Biochemist: Let's open on the surface the binder covers: a mostly helical face of a YlbF family regulator from Clostridiaceae, where greasy side chains sit among charged ones. The binder is an antibody Fv, and I number each chain sequentially.
The target sequence: MIKVHEKAQELADAMKDNETVVAYREAVKKLEQDEQKKQMVKDFRDLQFAAYNDKMTKGDVSDETRKQMEDLVSVIALNTEVSAYLETEQNFTILFNDIMKVINEAIGVDIIG
The starting heavy and light chains: VH: EVQLQESGPGLVKPGGSLSLSCAASGFLLEQYSLSWVRQTPERGLEWVAYIFSLIGLEYAPSTVKGRFTVSRDNAKNTLYLQMNSLTSEDTAVYYCAASRFTDGNAFLYWGQGTLVTVSS VL: DIQMTQSPASLSASVGDRVTITCRASENINDYLAWYQQKPGKSPKLLVYNADKLEEGVPSRFSGSGSGTDFSLTISSLQPEDFATYYCQHTFMIRFTFGSGTKLEIK

Predicted starting complex, target first:
Amino acid sequence: MIKVHEKAQELADAMKDNETVVAYREAVKKLEQDEQKKQMVKDFRDLQFAAYNDKMTKGDVSDETRKQMEDLVSVIALNTEVSAYLETEQNFTILFNDIMKVINEAIGVDIIG
Amino acid sequence: EVQLQESGPGLVKPGGSLSLSCAASGFLLEQYSLSWVRQTPERGLEWVAYIFSLIGLEYAPSTVKGRFTVSRDNAKNTLYLQMNSLTSEDTAVYYCAASRFTDGNAFLYWGQGTLVTVSS
Amino acid sequence: DIQMTQSPASLSASVGDRVTITCRASENINDYLAWYQQKPGKSPKLLVYNADKLEEGVPSRFSGSGSGTDFSLTISSLQPEDFATYYCQHTFMIRFTFGSGTKLEIK
């Protein structure tokens, strides 16, 4: 129990200074100061859910949802802090999933993914 | 180190179909938005397919919409282009390319290009 | 769609010359403009992104400028390896469009 905890802390320390994690943390700090920019991220997330739901219920993403997303991407492109947040968050998620994959393979159980 | 490599050249008759692949090495495709771009003497460089990385939605211009389908397989680190109902106007060199927001959505990595010829 | 008007279509110059190529967008694209170099038989290579940001490994004799609708690429002292075709591209929205190219030839 203590040994596993010590290794988890060593992993956390390595992640803390990783360039992907640093970029994401800085983007979060810039974003959390601005309620309008946080709303843009939420609107983007809502539209992502709409696209997923279209695909699950209609077999494909509707033309209306595709157009709305195209329009929102244009607005996001004008806001470097929002676009940096979305991109760095995606890169962080990829890193985190890769780490979890390593753990899952090593312990021989596919519970997490 | 960093490389995008398209599948080899193709010769197809009008009305036919062809599938292109683009394998990435040295980086993860899922971290990038992905494009297919073609080049012809008449049109120069023309975007023909795009996958927006953040949601995996595909887009295409009206010239190829409904005929070209782009997809990716993150596990294989490979991008695909399915081309249907081909005409002689689809004859071109096809490139795959990768972009991201931190590079201003510019196409940072390009494949070497593969020639698709549509001829009787 | 945003149209990209590139000029000149071709340009002859000597080694050592200063060369400027222009690109105009039909709508305001802020600074979302990229420049590419393409040599015969090769794929395009990114030179400049966000109008004025030089890509890593690109020689400092290349520079981009402009914002809004009017952009330029300058080569301050032309070298033999710079003879190529140059393309601009807006990166402002998904429906990407390219300029028609500027072919730079040896005089």

Structural biologist: Bear in mind that every structure and binding effect we discuss is a computer prediction, not a measurement. Whether any of these designs really binds is unknown.

Biochemist: The first trial makes two replacements in the starting design, which is our first parent sequence: heavy Tyr59→Asn in CDR-H2 and light Tyr32→His in CDR-L1. Is the binding predicted to be lower or higher?

Structural biologist: Lower, by prediction, so the parent sequence stays. Neither version settles into a trustworthy pose, so there are no contacts to explain the drop. Both replacements trade a large aromatic ring for something smaller and more polar, but I can't say which one matters.

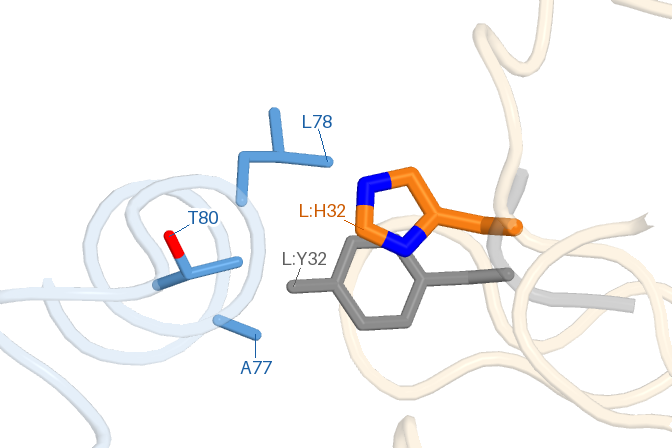
Close-up of light Tyr32→His, old side chain gray and new one orange, with target Ala77, Leu78 and Thr80 in blue. Only one of the repeated predictions is pictured each time, with dashes for its possible hydrogen bonds; only those that persist from model to model count as bonds in the text.

Biochemist: Next, in CDR-H3, heavy Phe101→Leu and heavy Thr102→Ser go in together. Do they favour binding or disfavour it?

Structural biologist: They favour it strongly in the predictions, and both carry forward into a new parent sequence. A confident pose now appears. Heavy Leu101 rests against target Ser83, and its backbone hydrogen-bonds to target Glu87. Heavy Ser102 bonds to the same Glu87 through both backbone and side chain. A small polar residue plausibly suits that acid, but the pair was never split, and the old pose is too uncertain for comparison.

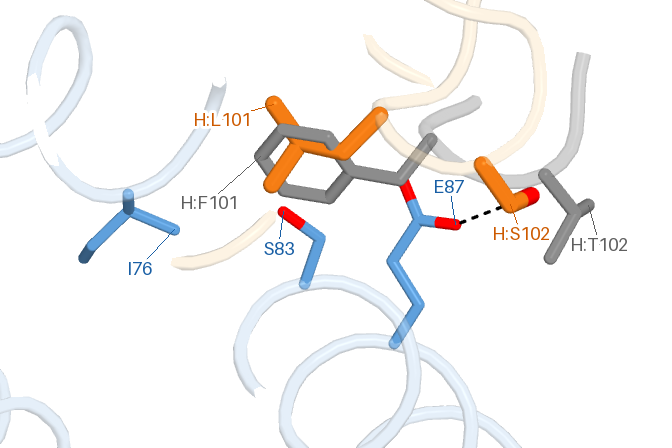
Close-up of heavy Phe101→Leu and heavy Thr102→Ser, with target Ile76, Ser83 and Glu87.

Biochemist: How do heavy Arg100→His in CDR-H3 and light Phe92→Lys in CDR-L3 alter the interaction?

Structural biologist: It is greatly diminished, by prediction, and neither is kept. In the parent sequence, heavy Arg100 only grazes target Glu87, while light Phe92 lies against target Leu78. With both replaced, the confident pose is gone. Putting a charged lysine where a ring met greasy Leu78 is a likely cost, though the histidine may contribute.

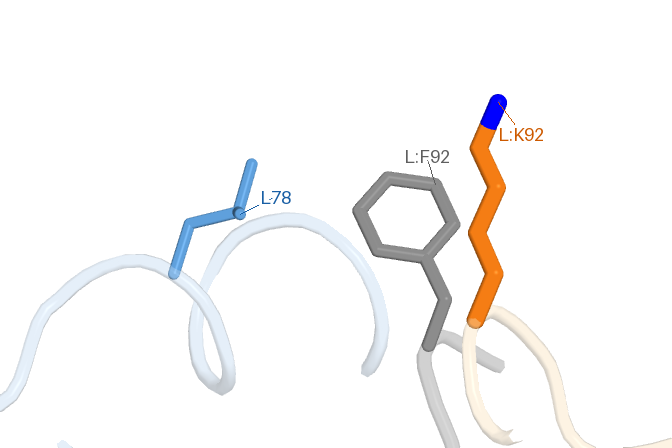
Close-up of light Phe92→Lys, with target Leu78.

Biochemist: Which direction does the predicted affinity move with heavy Phe52→Leu in CDR-H2 and light Ile94→Leu in CDR-L3?

Structural biologist: Downward, so the parent sequence is unchanged. Heavy Phe52 packs against target Phe44 and Val73; leucine keeps only Val73. At light 94, both residues sit against target Glu70. Light Asn30 also loses its contact with target Leu78. The smaller, non-aromatic side chain at heavy 52 may fill its place less well, but the trial doesn't isolate it.

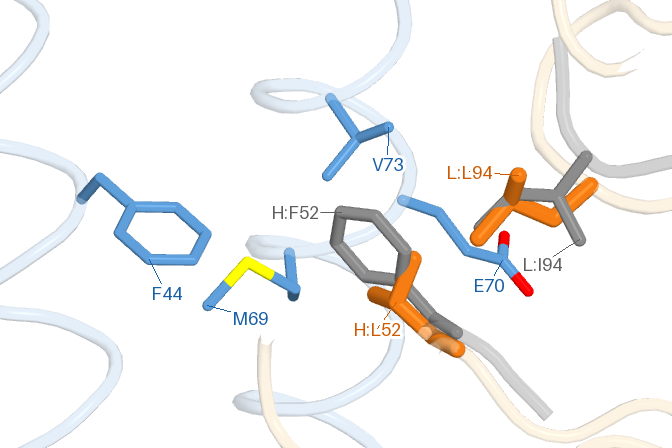
Close-up of heavy Phe52→Leu and light Ile94→Leu, with target Phe44, Met69, Glu70 and Val73.

Biochemist: Imagine a version differing from the parent sequence only by heavy Arg100→Tyr and heavy Leu101→Trp. How would its affinity compare?

Structural biologist: Much lower than the parent's, the predictions say, so both are dropped. Heavy Leu101 had its packing on target Ser83 and its backbone bond to Glu87, with Arg100 brushing that same acid. The variant has no reliable pose. Tryptophan may simply be too bulky at 101, but position 100 also gives up a positive charge near Glu87.

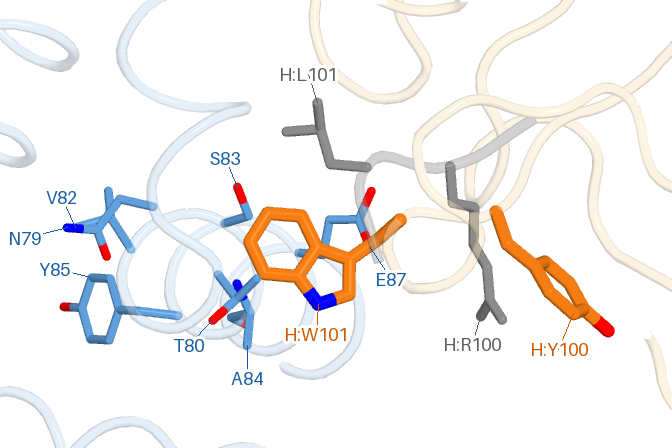
Close-up of heavy Arg100→Tyr and heavy Leu101→Trp, the variant laid onto the earlier design's pose, with target Asn79, Thr80, Val82, Ser83, Ala84, Tyr85 and Glu87.

Biochemist: Does the binder bind better with heavy Phe52→Gly and light Phe92→Tyr?

Structural biologist: No, far worse by prediction, and the parent sequence stands. Heavy Phe52 had covered target Phe44 and Val73, and light Phe92 target Leu78; the variant gives no dependable pose. Glycine has no side chain to cover those greasy residues, which probably hurts. The tyrosine's share is unknown.

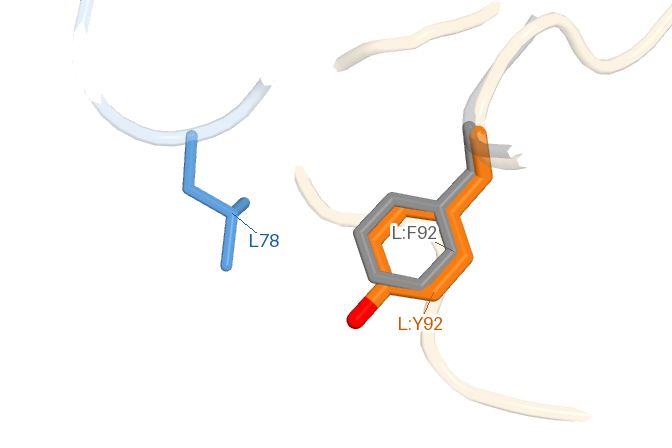
Close-up of light Phe92→Tyr, the variant laid onto the earlier design's pose, with target Leu78.

Biochemist: With heavy Asn105→Asp in CDR-H3 and light Tyr32→Pro in CDR-L1, is predicted binding higher or lower?

Structural biologist: Neither; it is essentially the same, and the parent sequence is retained. Heavy 105 has no lasting target contact either way. Light Tyr32 packed on target Ala77 and its side chain hydrogen-bonded to that residue's backbone; proline does neither. Heavy Glu58 also loses a salt bridge with target Arg66, heavy Leu101 its packing on Ser83, and light Asn30 its packing on Leu78. Light Met93 gains only Val73. The contacts don't explain why so much loss costs so little.

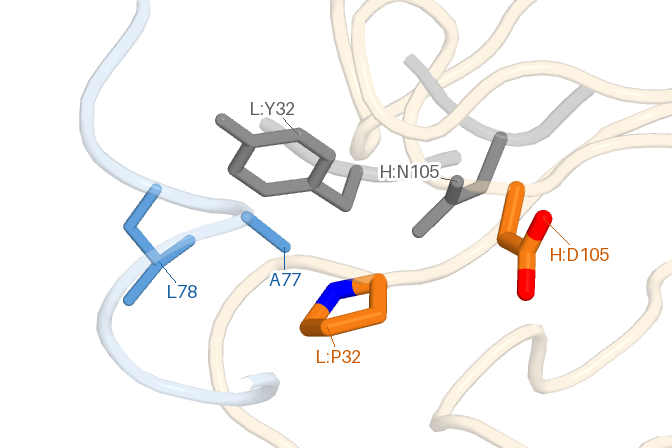
Close-up of light Tyr32→Pro and heavy Asn105→Asp, with target Ala77 and Leu78.

Biochemist: Do heavy Gly56→Asp in CDR-H2 and light Tyr32→Leu favour binding?

Structural biologist: Yes, strongly, in the predictions; both join the parent sequence. Heavy Gly56 had no steady contact, whereas Asp56 makes a backbone hydrogen bond to target Lys55. Light Leu32 gives up the tyrosine's bond but packs on target Ser74, Ala77 and Leu78. Around it, light Asn50 now bonds to the backbone of Ala77, and light Met93 meets Glu70 and Ser74. The heavy Glu58 salt bridge and light Phe92's contact with Leu78 are lost. Greasy leucine plausibly suits Ala77 and Leu78, but the aspartate came with it.

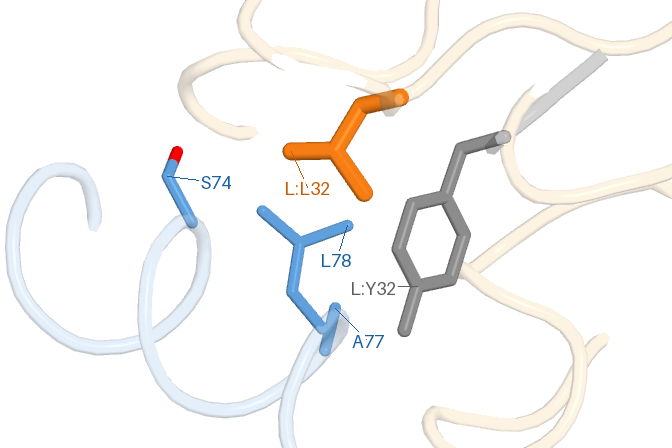
Close-up of light Tyr32→Leu, with target Ser74, Ala77 and Leu78.

Biochemist: How do heavy Tyr59→Ala and light Asn50→Ser, in CDR-H2 and CDR-L2, change the interaction?

Structural biologist: It is diminished, by prediction, so neither is adopted. Heavy Tyr59 packed on target Glu70; alanine merely skims Arg66. Light Asn50 bonded to the backbone of Ala77 and packed on Leu78; serine hardly reaches Leu78. Heavy Leu101 picks up Ala77, apparently too little to compensate. Both new side chains are smaller, a likely reason for the lost contact.

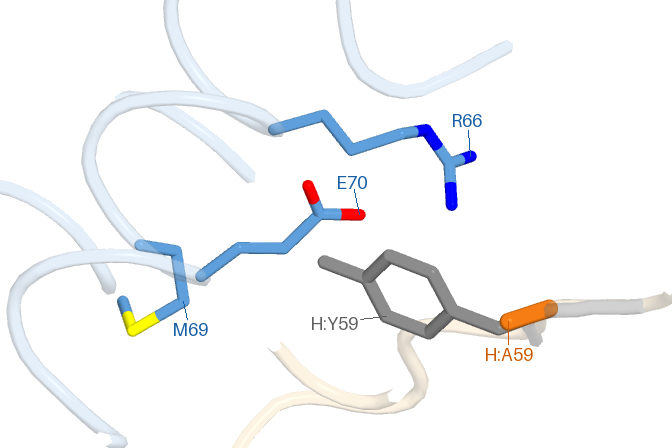
Close-up of heavy Tyr59→Ala, with target Arg66, Met69 and Glu70.

Biochemist: Which way does affinity move with heavy Ser102→His and light Phe92→Tyr?

Structural biologist: Nowhere much, by prediction, and the parent sequence remains. Histidine keeps both hydrogen bonds to target Glu87 and adds packing on Ser83. Light Phe92 and its tyrosine replacement both sit on target Ser74. Keeping the aromatic ring probably helps the second swap pass quietly.

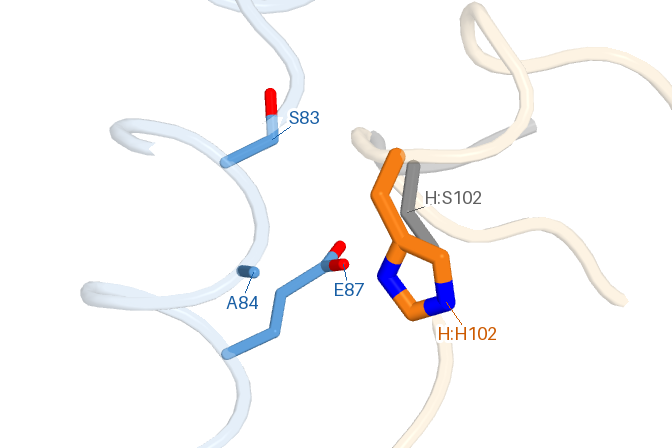
Close-up of heavy Ser102→His, with target Ser83, Ala84 and Glu87.

Biochemist: Suppose only heavy Tyr59→Leu and light Asp31→Glu, in CDR-L1, set a version apart from the parent sequence. How does its affinity compare?

Structural biologist: Lower, the predictions say, so the parent sequence holds. Leucine still packs on target Glu70, and light Asp31 had only a faint contact with Leu78, which glutamate loses. The larger change is a shifted pose: heavy Leu57 gains Glu70 and Val73, and light Phe92 gains Leu78, but heavy Phe52 leaves Met69 and the backbone bonds from heavy Leu54 to Gln48 and heavy Asp56 to Lys55 vanish. Those lost bonds may outweigh the gains.

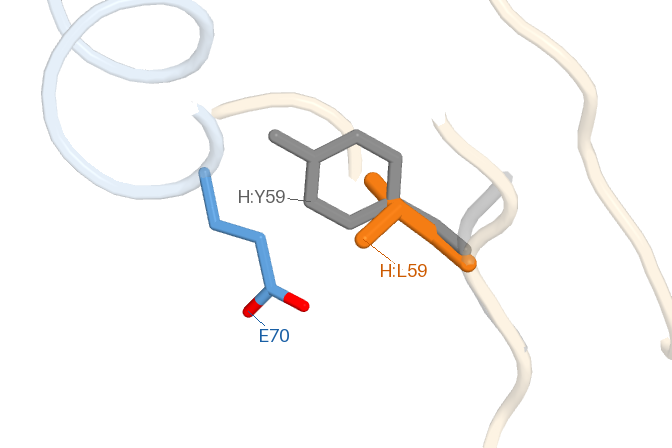
Close-up of heavy Tyr59→Leu, the old binder laid onto the new pose, with target Glu70.

Biochemist: Does the binder do better with heavy Gln31→Leu in CDR-H1 and heavy Leu101→Arg in CDR-H3?

Structural biologist: No, far worse by prediction, and both are discarded. Leucine at 31 keeps target Asn91 and adds Ile94. Arginine at 101 swaps Ser83 and the backbone bond to Glu87 for packing on Leu86. The pose shifts too: heavy Ser102 loses both bonds to Glu87 and heavy Leu54 its bond to Gln48, while heavy Leu57 gains Met69. A long, charged side chain seems a poor stand-in for leucine at 101, though the trial changes both positions.

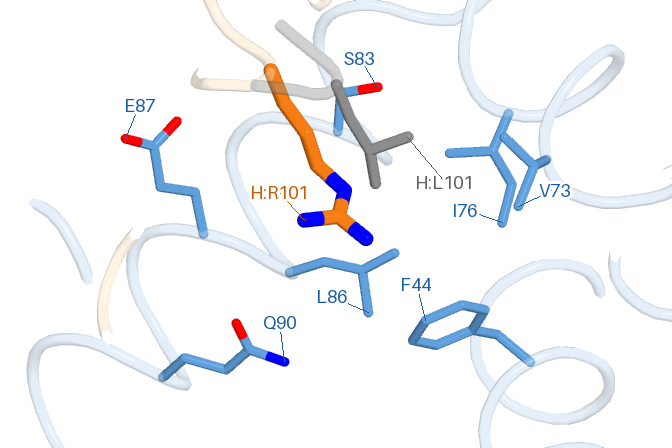
Close-up of heavy Leu101→Arg, with target Phe44, Val73, Ile76, Ser83, Leu86, Glu87 and Gln90.

Biochemist: Light Leu32→Ile and light Ile94→Val are subtle. Is predicted binding higher or lower?

Structural biologist: Lower, so the parent sequence is kept. Isoleucine holds target Ser74 and Leu78 but loses Ala77. Valine holds Glu70 but loses Val73, perhaps because it is smaller. Heavy Asp56 also loses its backbone bond to Lys55.

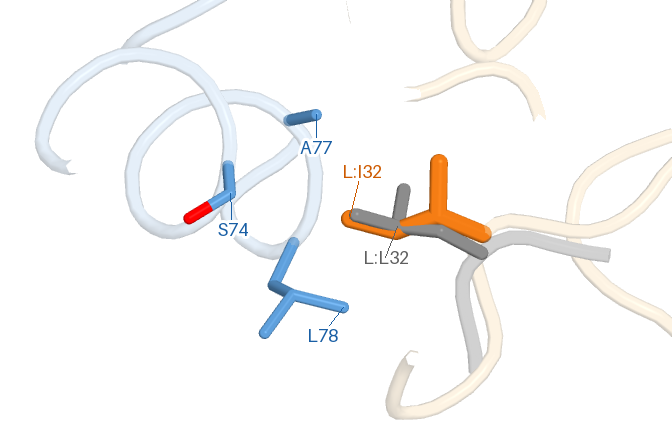
Close-up of light Leu32→Ile, with target Ser74, Ala77 and Leu78.

Biochemist: Do light Met93→Arg and light Ile94→Phe, neighbours in CDR-L3, favour binding?

Structural biologist: They favour it, by prediction, and both enter the parent sequence. Light Met93 packed on target Glu70 and Asp71, with a backbone bond to Ser74. Arginine keeps that bond and Glu70, and forms a salt bridge with Asp71, despite lying near like-charged Lys67. Phenylalanine holds Glu70 and Val73 and adds Met69. Heavy Tyr59 gains a hydrogen bond to Glu70, while heavy Asp56 loses Lys55. Opposite charge at 93 and a larger greasy ring at 94 both plausibly help.

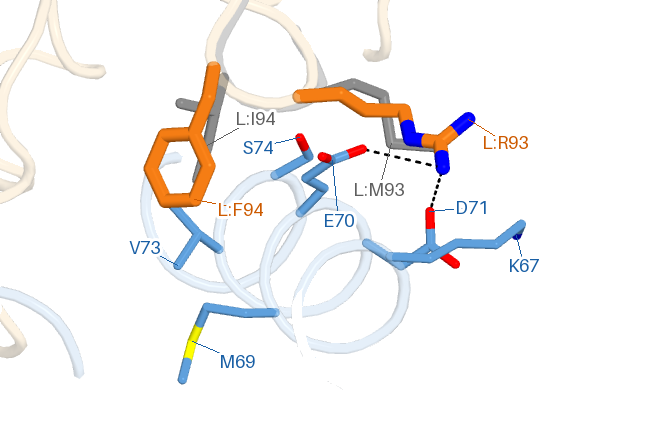
Close-up of light Met93→Arg and light Ile94→Phe, with target Lys67, Met69, Glu70, Asp71, Val73 and Ser74.

Biochemist: And how do light Arg93→Lys and light Phe94→Gly alter the interaction?

Structural biologist: The predictions have it diminished, so the parent sequence is untouched. Lysine preserves the salt bridge with target Asp71 and the backbone bond to Ser74, but not the packing on Glu70. Glycine gives up Met69, Glu70 and Val73, just touching Ser74. Heavy Tyr59 loses its bond to Glu70, and heavy Leu101 trades Leu86 for Ile76 and Ala77. Since the charge at 93 survives, the missing ring at 94 is the likelier cause.

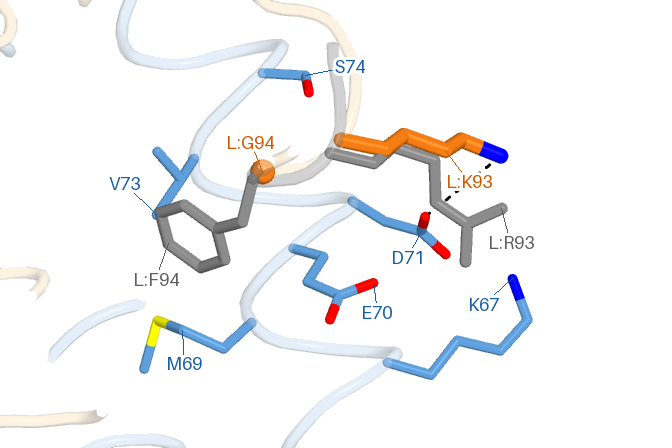
Close-up of light Arg93→Lys and light Phe94→Gly, with target Lys67, Met69, Glu70, Asp71, Val73 and Ser74.

Biochemist: Where does affinity go with heavy Glu58→Asp in CDR-H2 and light Arg95→Ser in CDR-L3?

Structural biologist: It stays about level, by prediction, and the parent sequence is not replaced. Heavy 58 keeps its backbone bond to target Arg66 with either acid. Light Arg95 had a salt bridge with Glu70 that serine can't make. New packing by heavy Ile55 on Phe44, Leu57 on Met69 and Leu101 on Ala77 may offset that.

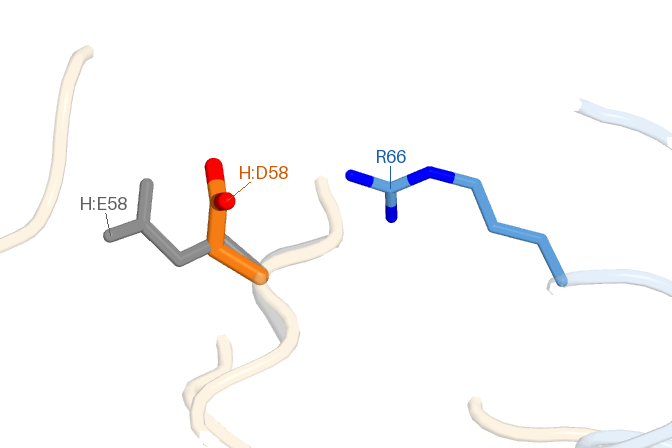
Close-up of heavy Glu58→Asp, with target Arg66.

Biochemist: Which design comes out best overall?

Structural biologist: The one carrying heavy Asp56, Leu101 and Ser102 with light Leu32, Arg93 and Phe94. It is predicted to bind far better than the start, with a confident interface.
The best design's heavy and light chains: VH: EVQLQESGPGLVKPGGSLSLSCAASGFLLEQYSLSWVRQTPERGLEWVAYIFSLIDLEYAPSTVKGRFTVSRDNAKNTLYLQMNSLTSEDTAVYYCAASRLSDGNAFLYWGQGTLVTVSS VL: DIQMTQSPASLSASVGDRVTITCRASENINDLLAWYQQKPGKSPKLLVYNADKLEEGVPSRFSGSGSGTDFSLTISSLQPEDFATYYCQHTFRFRFTFGSGTKLEIK

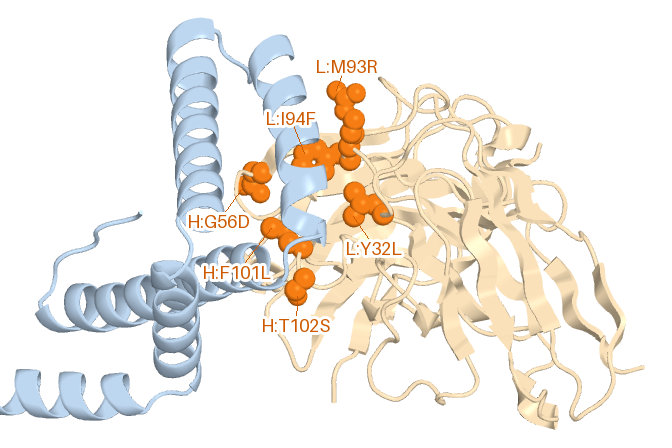
The whole final complex, target pale blue and binder pale orange, with side chains that differ from the start as orange spheres.

Biochemist: So what does this target want from a binder?

Structural biologist: The predictions favor greasy side chains over its greasy patches, with polar or charged ones where its acids lie. On the heavy chain, they favor phenylalanine at 52, over Phe44, Met69 and Val73; tyrosine at 59, beside Glu70; leucine at 101; and a small polar residue at 102 for Glu87, where histidine also passes. On the light chain, they favor leucine at 32, asparagine at 50, an aromatic at 92, a positive charge at 93 for Asp71, and phenylalanine at 94.

Biochemist: And what should a designer avoid?

Structural biologist: Tryptophan or arginine at heavy 101, lysine at light 92, and trimming heavy 52 or light 94. Heavy 105, heavy 58 and light 95 look more forgiving. Every trial paired two replacements, so these are leanings about single positions, not proofs.